# Side-chain requirements for a minibinder against a Cellulomonas YbjN domain

The site on this YbjN domain-containing protein from Cellulomonas poses a mixed chemical problem: nonpolar helical surface lies beside acidic and basic side chains and loops with polar backbone. A binder must cover the former while finding partners for the latter. The candidate here is an 86-residue minibinder. All structures, and all gains, losses and neutral effects, are computational estimates rather than measurements.

Target sequence: MGFFTKPDAAGAAAGPEPLSHERITAVLDARDMKYGVDDDGDIGGYWDGHLFYFFRIGGQQEYLQVRGRWNRKVGLDQYARVVDLVNTWNSEKLWPKGYVRAEDDVVGVYAEHTVDYEHGVTDQQIDLHLACGITTALSLFEQLDEAYPAEAALAKAEYESE

Starting binder, the initial lead: RRRLRDDERRERRQESNAEKAFDMLFDNVADSSASPPITRLVLDFVEDVGSRGSDDFRRAARNVYRRHKDRLSPPIRAAFAFFVRR

Co-folded model of the target and the binder:
Amino acid sequence: MGFFTKPDAAGAAAGPEPLSHERITAVLDARDMKYGVDDDGDIGGYWDGHLFYFFRIGGQQEYLQVRGRWNRKVGLDQYARVVDLVNTWNSEKLWPKGYVRAEDDVVGVYAEHTVDYEHGVTDQQIDLHLACGITTALSLFEQLDEAYPAEAALAKAEYESE
Amino acid sequence: RRRLRDDERRERRQESNAEKAFDMLFDNVADSSASPPITRLVLDFVEDVGSRGSDDFRRAARNVYRRHKDRLSPPIRAAFAFFVRR
């Protein structure tokens, strides 16, 4: 392998193009993943019971955001502990962006992976973006499940019974 | 062991969304164009699965890993063997 090796012809065919709804669903379809489109037109589905969305945001819908929500139910008395766990994750890991919200009577935990594609994106880049956003969110959520094993077991039983 | 083989076949046929995401991840690092950040992503994932993964999560990762093993670099294979026991 030398500095003067010509690029692969296949690589030349995969130049960057604008992000679009159809390009995201095409990646999910190619991977035979189950997903749906909600009433707002947003693409979403479930991984290990956690709800994920694949948003296009920004003024030109040029930002791709993978966002997962931890589906285990943990009371608000645990808010500070969950914040500490998520903050520790953020301090040690490159991905995802984790954050915590108080939501009615439970702690909400979100994992996001957002990239600006205003200059275009390849199908391979979209594939990697989804891989990173989904798997790193699942890893964060597994850490939280370890901290809340009873809540995780209950949620998994409910999800599997469907 | 014969029954185990049949059960393994059926489990593979009903791959979950989570297992498909693991496939997606390993595919990206197995590509000859994999960069150091992608390699770091996979190494971190393997360590997290081994240290924090539930039994089901680890089993899913092992099943998917076996499908990609021959395409993965020696450092990734070594990390899998160290963190995610068979």

Each variant is made from the current lead and compared with it. Mutations always refer to the binder.

## Helix 1 and the N-terminal loop

Per the model, N28->D probably lowers affinity for the target. N28, in helix 1, hydrogen-bonds to target D127 and lies against L128. The aspartate gains a salt bridge to target R31 and hydrogen bonds to Q124 and the L128 backbone, but puts a negative charge beside D127. That repulsion may outweigh the gains.

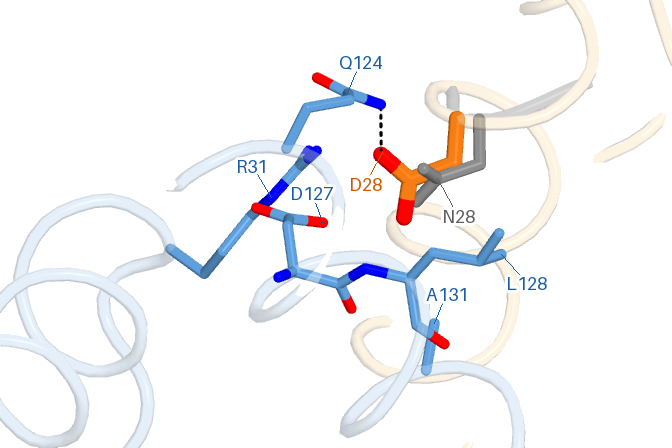
N28->D near target R31, Q124, D127 and L128, with the old side chain gray, the new one orange and target residues blue. The close-ups each come from a single predicted structure, whose polar contacts are dashed; the text follows the consensus of the predictions, so the two can differ.

R3->P with M24->L merits a look, because it sharply impairs predicted binding. R3, in the N-terminal loop, has no persistent contact, while M24 nestles among target R31, M33, D127, L130 and A131. The variant yields no reliable complex, so neither mutation can be singled out.

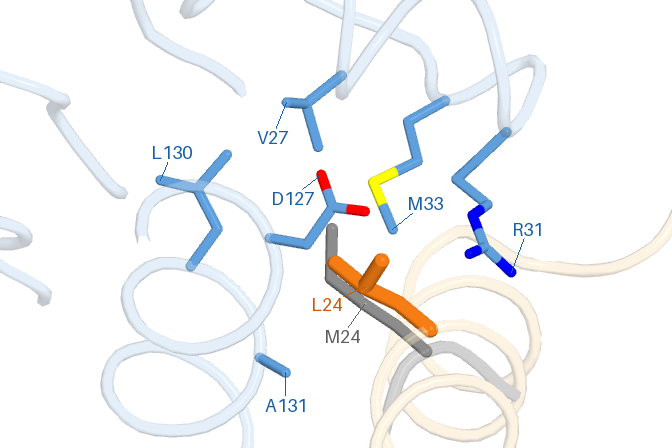
M24->L among target V27, R31, M33, D127, L130 and A131.

For M24->V, N28->Y and R52->D together, predicted binding gets much worse. Again the model cannot place the binder with confidence. Valine shortens a well-packed side chain, tyrosine adds bulk near target D127, and aspartate replaces the helix 2 arginine that hydrogen-bonds to target Q143. Any of these could contribute.

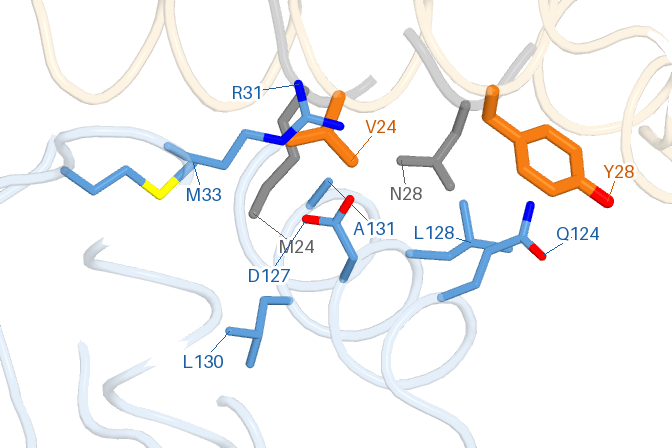
M24->V and N28->Y near target R31, M33, D127, L128 and A131.

The computed effect of L4->F with E15->R is detrimental. Neither loop position engages the target steadily, before or after. Elsewhere, binder F22 gains packing on target T135 and L138 while binder F45 loses T135, but the contacts offer no clear explanation.

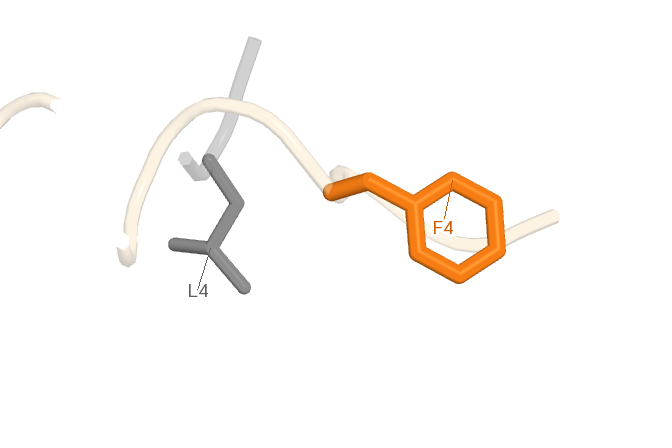
L4->F, with the old binder overlaid on the new pose and no target residue close enough to draw.

According to the model, combining L4->F, E11->P and M24->L probably boosts affinity. F4 now lies against target D38, G44, Y46, L51 and Y53, and P11 grazes K34. L24 keeps the methionine's partners and adds target V27, suggesting a good nonpolar fit. Binder R2 also gains a salt bridge to target E162 and the R3 backbone bonds to target Y46, while binder N28 loses its hydrogen bond to D127. Both L4->F and M24->L appeared in weaker variants, so context evidently matters and no single mutation earns the credit. All three carry forward in the current lead.

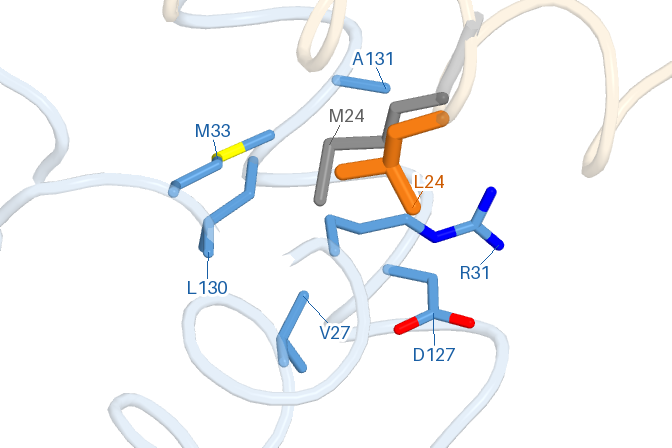
M24->L with target V27, R31, M33, D127, L130 and A131.

R9->V is of interest because it leaves predicted binding about where it was. The loop arginine has no stable partner, whereas valine rests on target Y35 and Y46. The contacts of binder R2 and R3 disappear, perhaps offsetting that gain. The mutation is not kept.

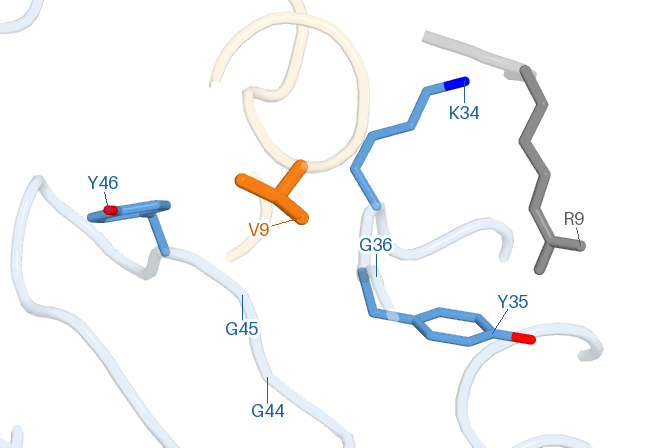
R9->V near target K34, Y35 and Y46, with the old binder overlaid on the new pose.

## The target's loops around D32 and K93

With K20->A, modelled binding gets much worse. K20, in helix 1, packs against target D32 and M33 and hydrogen-bonds to the D32 backbone. Alanine retains only M33, so the lysine's reach and amino group probably matter. The R2 and R3 contacts also vanish, but they did so with R9->V at little net cost.

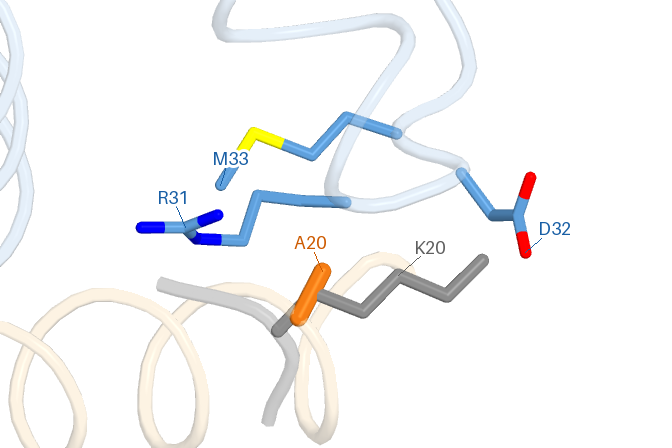
K20->A beside target R31, D32 and M33.

The predicted effect of F4->L, R13->D and K20->A is strongly detrimental. Leucine gives up the ring's contacts with target Y46 and Y53. D13 touches target K34 but forfeits the salt bridge from R13 to target D32, which A20 cannot reach either. The binder shifts, and new hydrogen bonds from its Q14 and S16 apparently do not compensate. K20->A alone could account for a large decline.

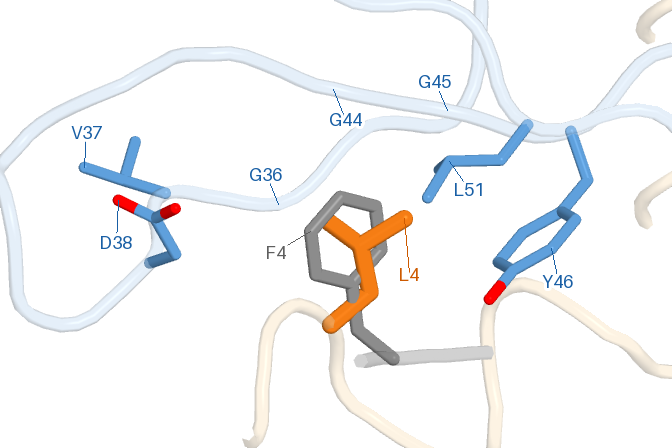
F4->L near target G36, D38, G44, Y46 and L51.

The model indicates that R12->A with D48->S probably lowers affinity substantially. Loop position 12 has no regular contact in either form. Binder D48, in helix 2, forms a salt bridge with target K93, whereas serine only brushes W89 and S139. The lost charge pair is the likelier cause, though it is not tested alone.

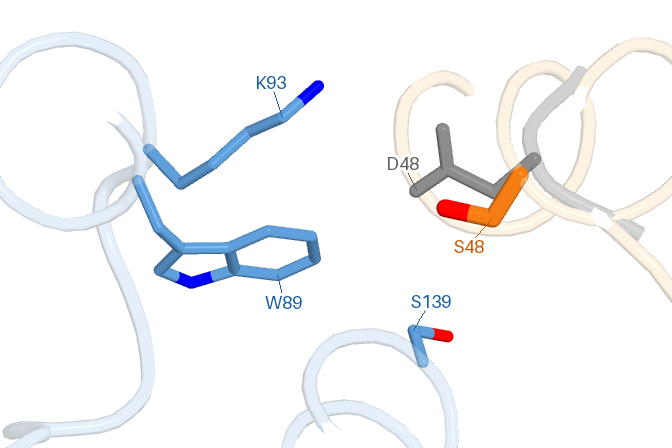
Binder D48->S near target W89, K93 and S139.

K20->M deserves attention because it greatly impairs computed binding. No dependable pose emerges. Methionine is nearly as long as lysine but cannot donate the hydrogen bond to the target D32 backbone. Together with the alanine result, this suggests that the charged tip is needed and length is not enough.

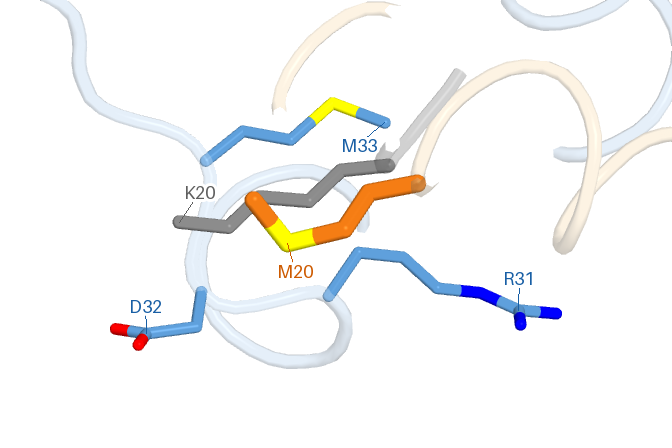
K20->M beside target R31, D32 and M33.

As for R13->E, D44->E and D48->A, expected binding gets far worse. The salt bridges from binder R13 to target D32 and from binder D48 to target K93 both disappear. E44, in helix 2, only skims target E92, K93 and L94, so it does not replace the latter. Binder D23 also loses its pairing with target R31, and binder F57 its packing on L138. The result again fits a need for an acid at position 48, without isolating it.

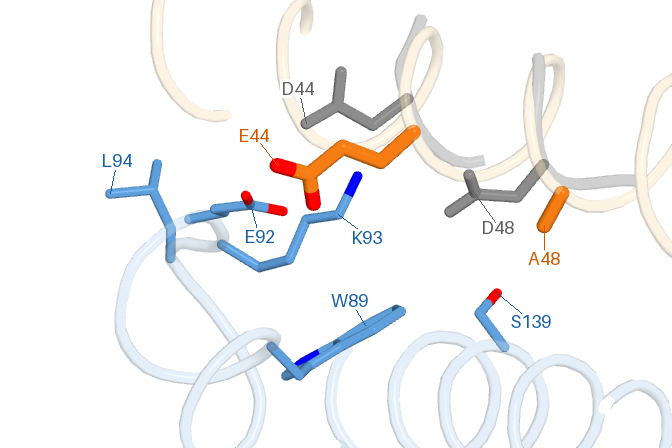
Binder D48->A and D44->E near target W89, E92, K93, L94 and S139.

## The target's Y46 to D48 segment and the interface rim

The modelled effect of F4->Y, R12->Y and S54->P is highly detrimental. Tyrosine adds a hydroxyl to the ring packed near target Y46 and L51, and position 12 has no steady contact to lose. Proline removes the backbone NH of loop residue S54, whose backbone hydrogen-bonds to target E142. That loss is a plausible cause, but without a credible pose the contributions remain unresolved.

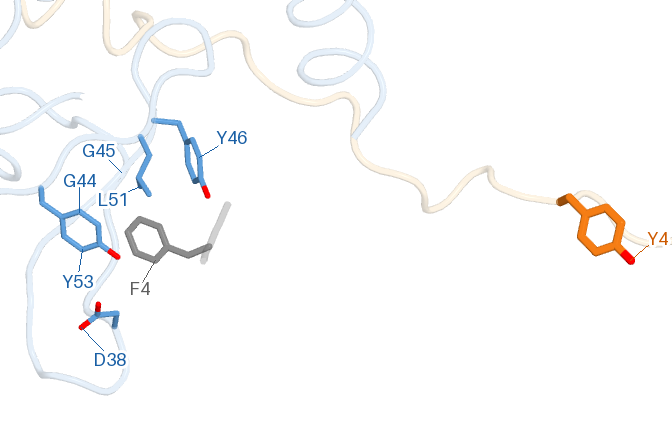
F4->Y near target D38, Y46, L51 and Y53, with the variant overlaid on the earlier design's pose.

Per the model, N17->D probably lowers affinity severely. N17, in helix 1, packs on target M33, K34 and W47, bonds to the backbones of K34 and Y46, and bonds to W47 through its own backbone. The variant cannot be placed reliably. Aspartate has almost the same shape but lacks the amide NH2, which suggests that hydrogen-bond donation, and perhaps neutrality, is essential here.

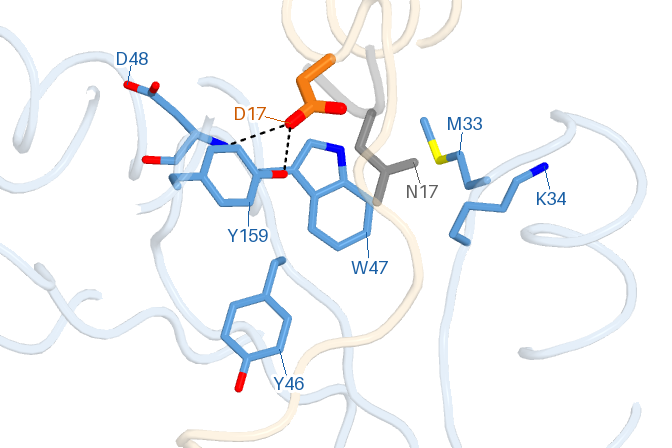
N17->D among target M33, K34, Y46, W47 and D48.

A18->T with N28->T is worth examining, because it improves predicted binding. A18, in helix 1, makes only glancing contact with target W47 and L138, while threonine hydrogen-bonds to the backbone of target D48. T28 preserves packing on target D127 and L128 without adding charge. Binder K20 gains contact with target R31 and binder L41 with T136, although the R2 and R3 contacts are lost. The new hydrogen bond may explain the gain, but the mutations are not separated. Both join the current lead.

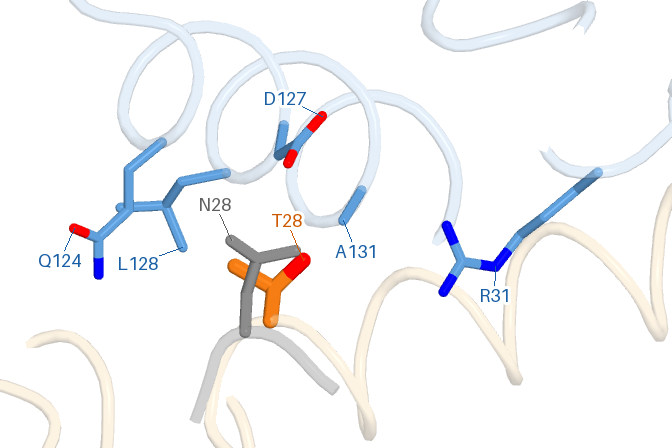
N28->T near target R31, Q124, D127 and L128.

When it comes to A60->K, computed binding gets better. The alanine, in helix 3, has no lasting contact, whereas lysine reaches target D48 and forms a salt bridge. This pairing probably outweighs the lost contact between binder L24 and target L130. The mutation is kept.

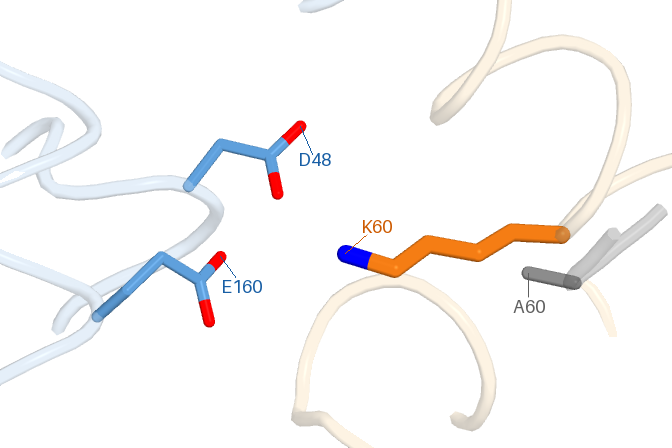
A60->K with target D48 and E160.

## What the predictions favor at this site

The best design carries L4->F, E11->P, A18->T, M24->L, N28->T and A60->K. Its interface is confidently modelled, and its predicted binding is far better than that of the starting binder.

Final sequence: RRRFRDDERRPRRQESNTEKAFDLLFDTVADSSASPPITRLVLDFVEDVGSRGSDDFRRKARNVYRRHKDRLSPPIRAAFAFFVRR

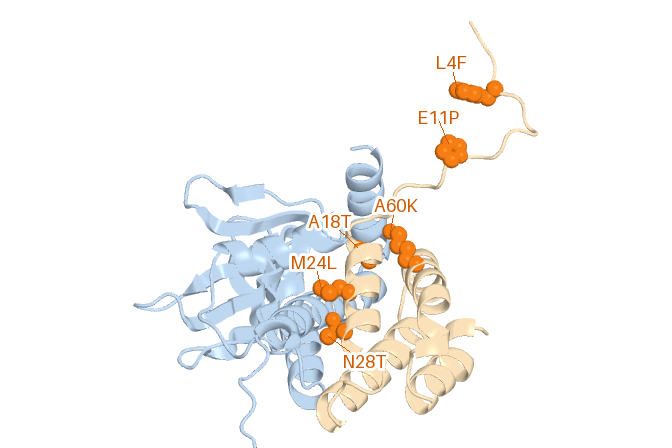
The final complex, with the target pale blue, the binder pale orange and side chains that differ from the start as orange spheres.

The predictions favor a nonpolar core ringed by specific polar partners. Binder A21, F22, L24, L25, I38, L41, F45 and F57 cover the target's helical surface, including L128, A131, I134, T135 and L138, though of these only position 24 was varied. The N-terminal loop seems less dependable, since even F4 is absent from the final modelled interface.

Single mutations give the clearest guidance: an asparagine amide at binder position 17 for the target backbone at K34 and Y46, a lysine at 20 for target D32, and a lysine at 60 for target D48. Combined mutations more tentatively support threonine at 18, leucine at 24, a small neutral residue at 28, and an aspartate at 48 facing target K93. The changes to avoid are aspartate at 17 or 28, a nonpolar replacement for K20, and probably loss of the acid at binder position 48.